A minibinder for a DUF1284 domain

Let's begin with a phenylalanine. It sits in a helix of our target, a DUF1284 domain-containing protein from a Deltaproteobacteria bacterium, and side chains from two helices of our 90-residue minibinder gather around it. Every structure and binding effect I describe is computed rather than measured.

Here is the target: MKSRLRGHHLVCLRFFHGQGFPWAYGQNLRAVVSRASTEGVLVVEGADDVCERCPSLKEGLCAHGPGWEEEIRAMDHAAMDLLGVRPWEECSWDSLGLTVQRIFHRWEIQFCFSCQWRSACEEEEGYRGLLGREG

And here is the starting binder: VFERFFRRLRRYFKDRELRRRYRPFMALFFKVYDIQYEIQYRRRRRRRRRGGGHHNDHDLERRLAYAMRQMMAAFAAFMARLRRLRRRRQ

Modelled complex:
Amino acid sequence: MKSRLRGHHLVCLRFFHGQGFPWAYGQNLRAVVSRASTEGVLVVEGADDVCERCPSLKEGLCAHGPGWEEEIRAMDHAAMDLLGVRPWEECSWDSLGLTVQRIFHRWEIQFCFSCQWRSACEEEEGYRGLLGREG
Amino acid sequence: VFERFFRRLRRYFKDRELRRRYRPFMALFFKVYDIQYEIQYRRRRRRRRRGGGHHNDHDLERRLAYAMRQMMAAFAAFMARLRRLRRRRQ
Repeated sequence: MKSRLRGHHLVCLRFFHGQGFPWAYGQNLRAVVSRASTEGVLVVEGADDVCERCPSLKEGLCAHGPGWEEEIRAMDHAAMDLLGVRPWEECSWDSLGLTVQRIFHRWEIQFCFSCQWRSACEEEEGYRGLLGREG
Repeated sequence: VFERFFRRLRRYFKDRELRRRYRPFMALFFKVYDIQYEIQYRRRRRRRRRGGGHHNDHDLERRLAYAMRQMMAAFAAFMARLRRLRRRRQ
């Protein structure tokens, strides 16, 4: 019922809409985010409801390249630390969104400035607004 | 200024080993910043109130010193990887 989301998805899915991925991935992403908004979020470790339709998911792990799942888990832990949440905690999508606004600068300098999907997020008006606030 | 330094190096961040060293450094940088802020905040409140409790900062100062040593080591590791990457491009 609640959307199961790993740490970095709690931040990034507000801005990233599946650009460059297969159509089925994008459809699942929208459904998962919509359900998070209406029914809430369960914070999880590892592959989550979005990962289930990701073409790079192999045996429950992200397989974009060697060590990628380790790197993604490090991003998840950083996101949870910045947001002040723990695995298996139930959260409001909207309440998390307010916290994202407060911590966005730290998230951006740690991860977004060099992210391969950054241009997709920049198409989103809210993302551009946060970049312009400077804290 | 500090953020401008890393942004000018963005092209090197395709390297996973550089990112592995960058991210712990940045986490420690923010930890140090937060401890410094807390110490300054407590000093301001003590000055206004002129009361007891002014010695509660010893633990924070110890944690600051340790976090700063960790941050400096992480930065050195980041710079070592960066210099290796720069040599490859020459």

That phenylalanine is the target's Phe113. With Ile109 it forms a hydrophobic patch, surrounded by charged residues such as Glu71, Arg106 and Glu108. The binder presents positions 3 to 13 from its first helix and 16 to 34 from its second. Each variant makes substitutions in the best binder so far, which I'll call the incumbent, and is compared with it.

1. We start with R10Q/F13I/R16N/D34Y. The binder's Arg10 and Phe13 lie against target Phe113, Arg16 hydrogen-bonds to the backbone of target Pro66, and Asp34 forms a salt bridge with target Arg106. In silico, affinity falls far below the incumbent's. No reliable pose emerges, so I can only suggest that disturbing both the packing and the polar anchors costs too much.

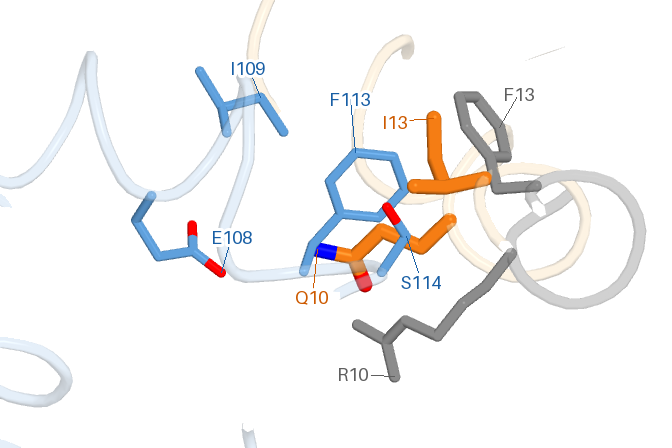
R10Q/F13I overlaid on the earlier pose, with old side chains gray, new ones orange, and target Glu108, Ile109, Phe113 and Ser114 blue. Dashes in these pictures mark polar contacts in a single prediction; only those that persist from model to model count as bonds in the text.

2. Next is E3I/R7K/R19L/R23L. Binder Glu3 hydrogen-bonds to target His105, Arg7 pairs with target Glu108, and Arg19 and Arg23 both pair with target Glu71. The change is predicted to hurt binding. Those polar links disappear, although Leu23 still rests on target Phe111 and binder Arg16 takes up Glu71. Leucine cannot answer a negative charge, which may explain part of the loss.

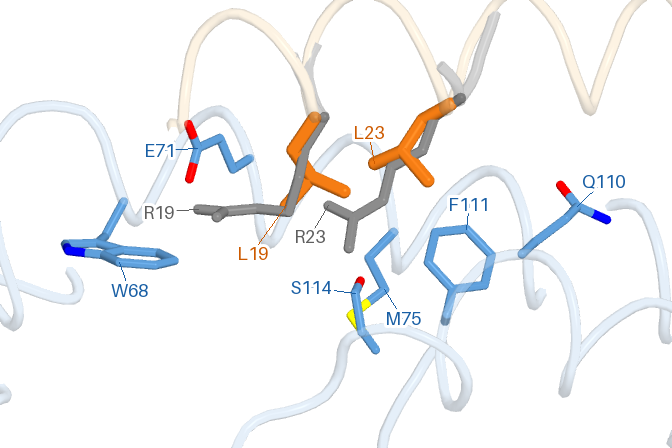
R19L/R23L beside target Trp68, Glu71, Phe111 and Ser114.

3. Now consider F13M/R20V/L28H/R47G. Of these binder residues, only Phe13 steadily touches the target, at Phe113 and Ser114. This binder is predicted to perform about like the incumbent, which stays. Met13 keeps both partners, suggesting that a flexible hydrophobic chain can stand in for the ring. Elsewhere, gains and losses may cancel: Arg16 finds target Glu70, for example, while Arg7 loses target Glu108.

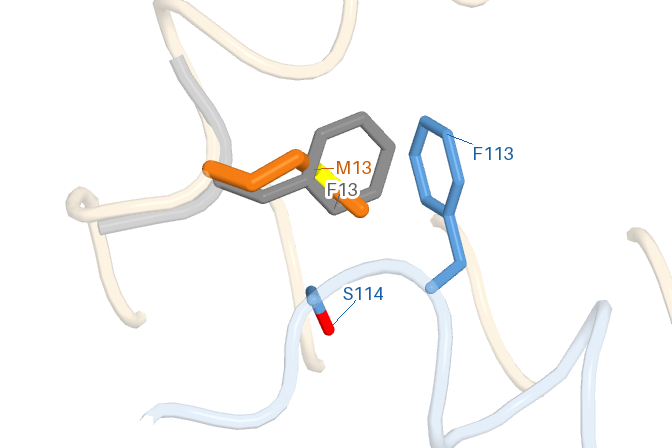
F13M beside target Phe113 and Ser114.

4. R7N/R10L/Y22I/M26L reaches the middle of the site. Binder Arg7 and Met26 lean on target Ile109, while Arg10 and Tyr22 lie against target Phe113 and hydrogen-bond to the target's backbone. All told, the variant is predicted to bind much more weakly. Its placement is uncertain, but neither Leu10 nor Ile22 has a side chain that can hydrogen-bond, and both have less reach.

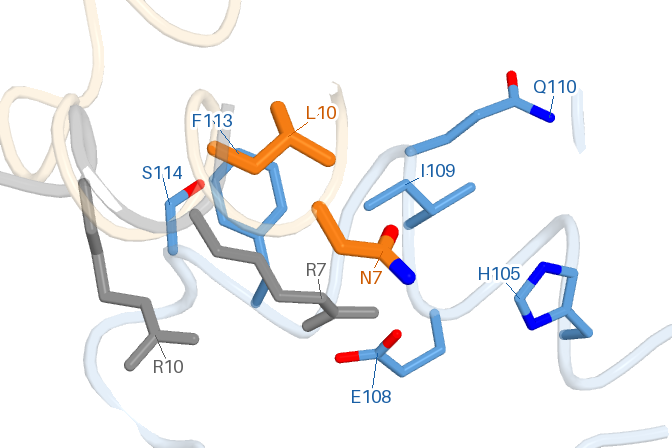
R7N/R10L overlaid on the earlier pose, near target Glu108, Ile109 and Phe113.

5. E3S/R10M/F13I stays within the first helix, where Glu3 meets target His105 and Ile109, and Arg10 and Phe13 share target Phe113. We'd expect binding to be far weaker than the incumbent's. There is no dependable structure to inspect. Isoleucine branches close to the backbone and may fit position 13 poorly, though both variants carrying it also lose Arg10.

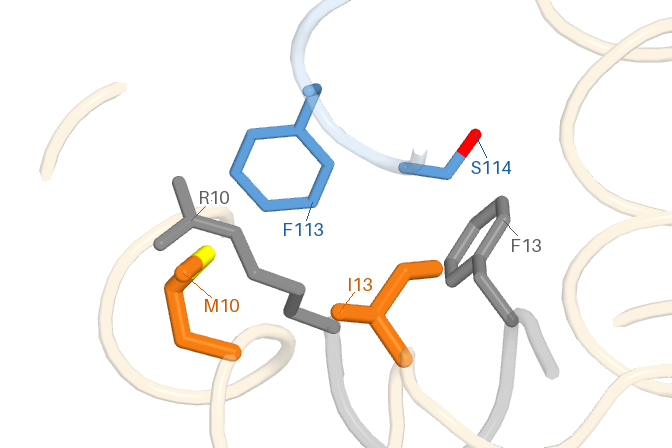
R10M/F13I with target Phe113 and Ser114.

6. Take F13M/R20I/R23Q/G53V. Binder Phe13 contacts target Phe113 and Ser114, and Arg23 contacts target Glu71 and Phe111, while Arg20 and the loop residue Gly53 have no lasting partner. Computed affinity declines relative to the incumbent, and the pose is unresolved. Since Met13 appears tolerated in variant 3, I suspect the loss of positive charge near Glu71.

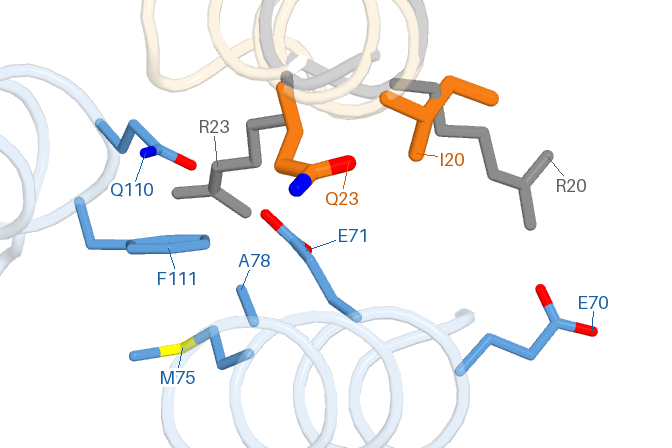
R20I/R23Q near target Glu70, Glu71, Gln110 and Phe111.

7. E3L/R16Y/F30M/D34K works around the rim. Binder Glu3 bonds to target His105 and Arg16 to target Pro66, while Phe30 and Asp34 both meet target Arg106. In the model, the change hurts binding badly and leaves no trustworthy pose. Lysine at 34 would face a positively charged arginine, so repulsion is one plausible contributor.

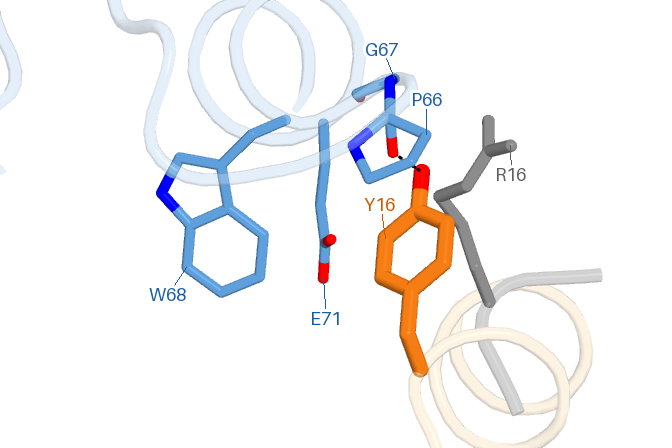
R16Y beside target Pro66, Gly67, Trp68 and Glu71.

8. We turn to R7N/R10Y/F30V/D34Q. Binder Arg7 and Asp34 form salt bridges with target Glu108 and Arg106, Arg10 holds target Phe113, and Phe30 covers target Arg106, Ile109 and Gln110. This binder is predicted to underperform the incumbent by a wide margin. It cannot be placed with confidence, but valine would cover less surface, and neutral amides cannot form salt bridges.

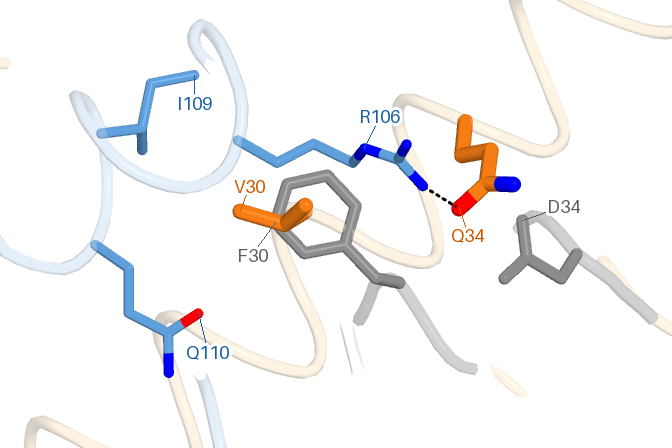
F30V/D34Q with target Arg106, Ile109 and Gln110.

9. Now F6M/L9S/A27G. Binder Phe6 only grazes target Phe113, Ala27 just brushes target Gln110, and Leu9 has no regular partner. All told, the variant is predicted to bind more strongly, and it becomes the incumbent. Met6 settles against Phe113, perhaps because it bends where a ring cannot. Arg16 gains a salt bridge with target Glu71, and Arg23 gains hydrogen bonds to target Gln110 and Phe111, although some contacts go, including Arg7's bridge to target Glu108. We can't credit any one substitution, and all three carry forward.

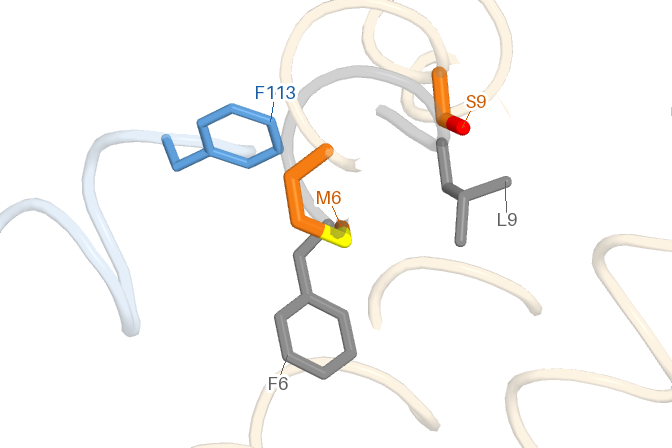
F6M/L9S beside target Phe113.

10. G27S/F30L/Y33G lies along the second helix. Phe30 rests on target Arg106 and Ile109, while Gly27 and Tyr33 skim target Gln110 and Arg106, respectively. We'd expect much weaker binding than the incumbent's. Leu30 keeps the ring's partners and adds Gln110, Gly33 loses touch, and binder Arg23 drops its backbone hydrogen bond to Gln110. These modest shifts don't explain so large an effect.

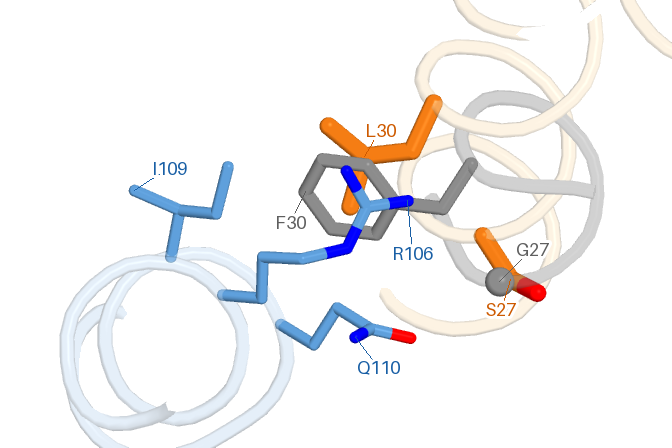
G27S/F30L near target Arg106, Ile109 and Gln110.

11. Consider R16A/Y22L/D34E. Binder Arg16 now engages target Pro66, Trp68 and Glu71, Tyr22 spans target Ile109, Gln110 and Phe113, and Asp34 pairs with target Arg106. In silico, affinity drops steeply from the incumbent's, with no convincing pose. Glutamate preserves the charge at 34, so either its extra length matters or the smaller side chains at 16 and 22 are probably responsible.

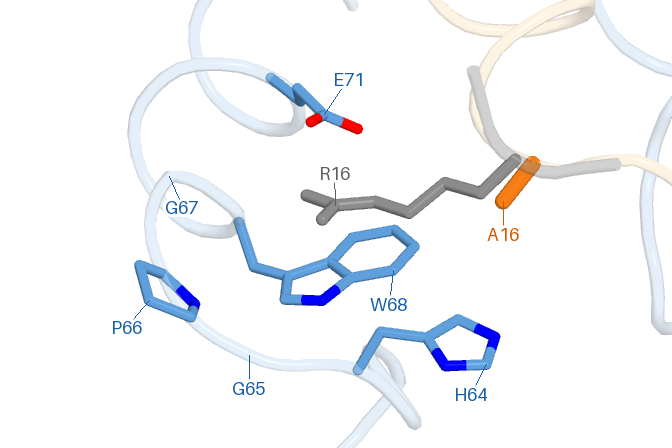
R16A overlaid on the earlier pose, near target Pro66, Gly67, Trp68 and Glu71.

12. Next comes R10L/Y22Q/R23Y. Binder Arg10 and Tyr22 both press on target Phe113, and Arg23 hydrogen-bonds with target Gln110, Phe111 and Ser114. The change is predicted to hurt binding severely. The geometry is uncertain, but each original residue combines packing with hydrogen bonding, and the replacements may be unable to do both in the same places.

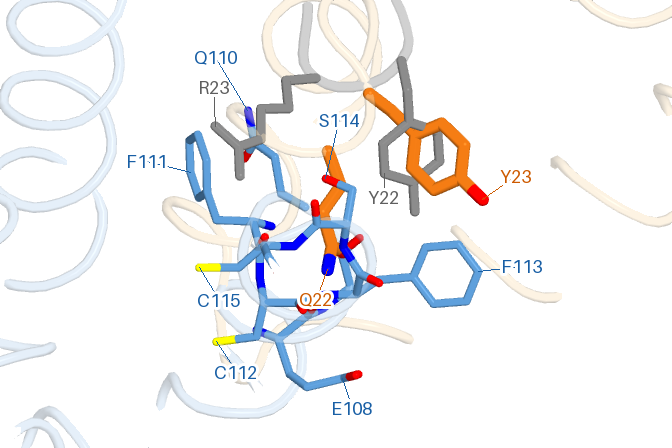
Y22Q/R23Y overlaid on the earlier pose, near target Ile109, Gln110, Phe111, Phe113 and Ser114.

13. Take V1G/F2L/F13M/Y22W. Binder Val1 and Phe2 make no stable contact, Phe13 and Tyr22 meet target Phe113, and Tyr22 also bonds to the backbone of target Ile109. This binder is predicted to outperform the incumbent and replaces it, carrying all four substitutions forward. Trp22 keeps that bond and the Phe113 contact, plausibly because it too is an aromatic hydrogen-bond donor, and Met13 retains its predecessor's partners. Met6 now reaches Ile109 and Arg19 bonds to the backbone of target Ser114, while Arg10 and Arg23 each give up a bond to the target's backbone. The credit belongs to the set.

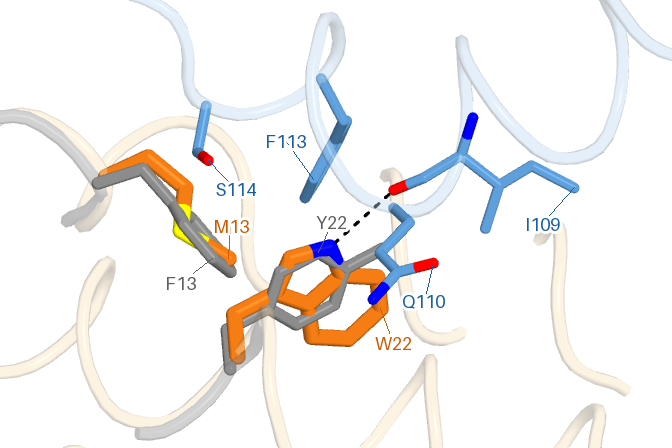
F13M/Y22W with target Ile109, Gln110, Phe113 and Ser114.

14. Now M6I/R19Q/F30A. Binder Met6 sits on target Ile109 and Phe113, Arg19 bonds to target Ser114, and Phe30 covers target Arg106 and Ile109. All told, the modelled variant binds far more weakly. Ile6 keeps both partners, but Gln19 touches Ser114 without the hydrogen bond, and Ala30 no longer reaches Ile109. Shortening those two side chains is a likely cost.

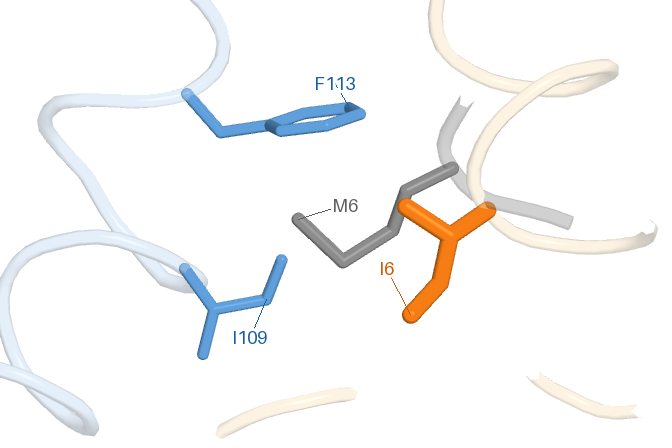
M6I beside target Ile109 and Phe113.

15. In M26L/Y33A/D34N, the outgoing Met26 lies across target Ile109 and Gln110, while Tyr33 brushes target Arg106 and Asp34 pairs with it. We'd expect binding far weaker than the incumbent's, and no clear pose emerges. Asparagine has roughly aspartate's shape without its charge, which points to the salt bridge, though branched Leu26 or the missing tyrosine could also matter.

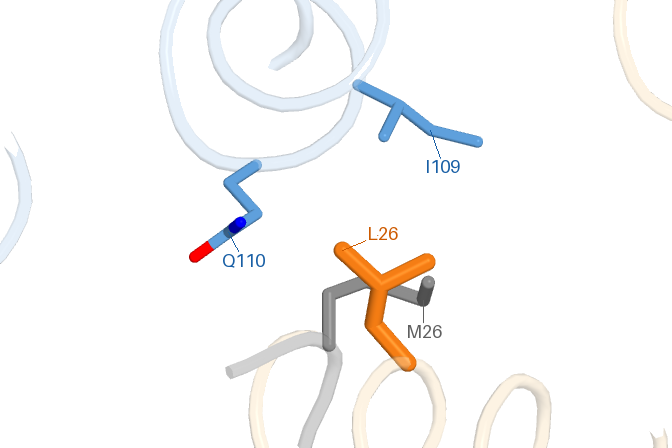
M26L beside target Ile109 and Gln110.

16. We turn to M6I/R16Q/R23H/D34Q. Binder Met6 covers the hydrophobic patch, Arg16 engages target Pro66, Trp68 and Glu71, Arg23 meets target Gln110, Phe111 and Ser114, and Asp34 holds target Arg106. Computed affinity declines sharply from the incumbent's. His23 preserves the arginine's contacts, but Gln16 keeps only Pro66 and Gln34 hardly reaches Arg106. Ile6 also loses target Ile109, and Arg19 its bond to Ser114. I infer that the missing salt bridges contribute.

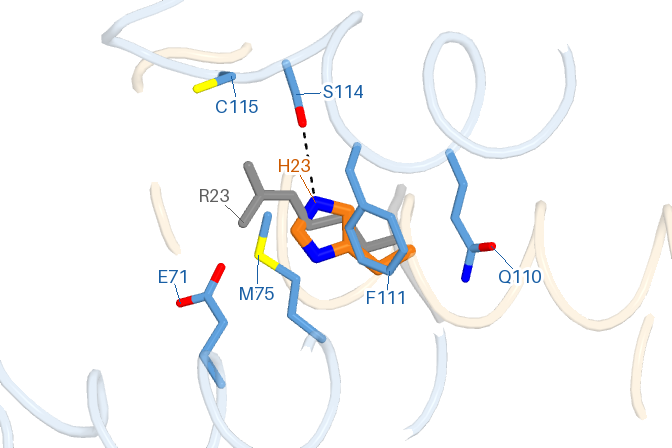
R23H near target Glu71, Gln110, Phe111 and Ser114.

17. Consider R10L/R19Q/D34F. Binder Arg10 rests on target Phe113, close to the like charge of target Arg118, while Arg19 bonds to target Ser114 and Asp34 pairs with target Arg106. The change is predicted to hurt binding greatly, and the pose is unreliable. Any relief from repulsion at position 10 seems outweighed by what the variant gives up.

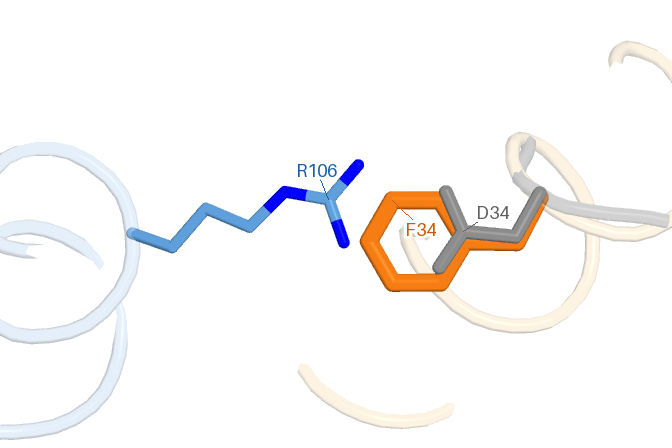
D34F overlaid on the earlier pose, beside target Arg106.

18. Next is R10W/W22I/D34V. Binder Arg10 and Trp22 share target Phe113, Trp22 bonds to the backbone of target Ile109, and Asp34 pairs with target Arg106. This binder is predicted to fall far short of the incumbent. We have no firm pose, but isoleucine's side chain cannot donate that hydrogen bond, valine cannot pair with arginine, and a ring at 10 apparently doesn't compensate.

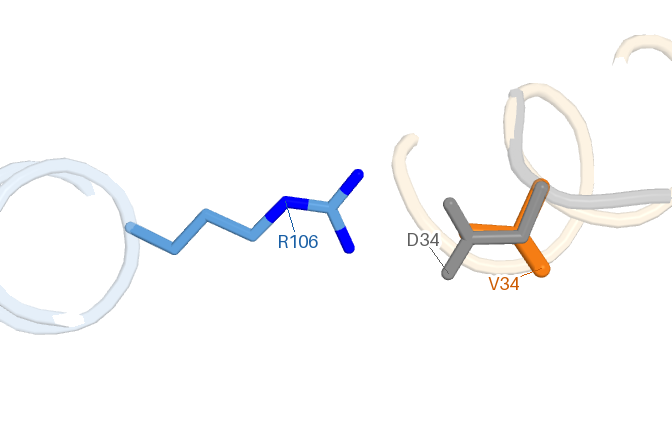
D34V overlaid on the earlier pose, beside target Arg106.

The best design, then, is variant 13, which combines F6M/L9S/A27G with V1G/F2L/F13M/Y22W. It is predicted to bind far better than the starting binder, and its interface is modelled with confidence.

Here is its sequence: GLERFMRRSRRYMKDRELRRRWRPFMGLFFKVYDIQYEIQYRRRRRRRRRGGGHHNDHDLERRLAYAMRQMMAAFAAFMARLRRLRRRRQ

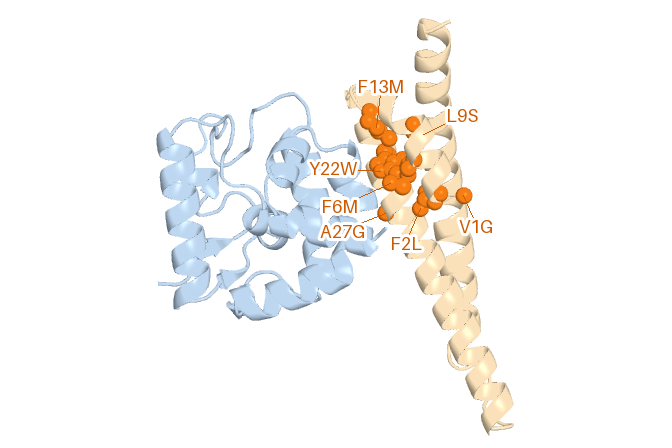
The whole final complex, with the target pale blue, the binder pale orange, and side chains that differ from the start as orange spheres.

So what does this target want? At the centre, the predictions favor flexible hydrophobic side chains around target Ile109 and Phe113, with methionine at binder positions 6, 13 and 26, though phenylalanine also serves at 13. They favor an aromatic hydrogen-bond donor at 22, tryptophan or tyrosine, and phenylalanine at 30, across target Arg106 and Ile109.

Around that centre, they favor aspartate at 34, opposite target Arg106, and arginines at 16, 19 and 23, long enough to reach target Glu71, Ser114 and nearby backbone. Binder Arg20 also pairs with Glu71 in the final model. Arginine is favored at 10 despite nearby target Arg118, since every variant replacing it is predicted to fare far worse.

The predictions disfavor variants that remove those charges, trade the rings at 22 or 30 for nonaromatic side chains, or put branched residues at 6, 13 or 26. Because the substitutions always come in groups, take each preference as an inference from the pattern across variants.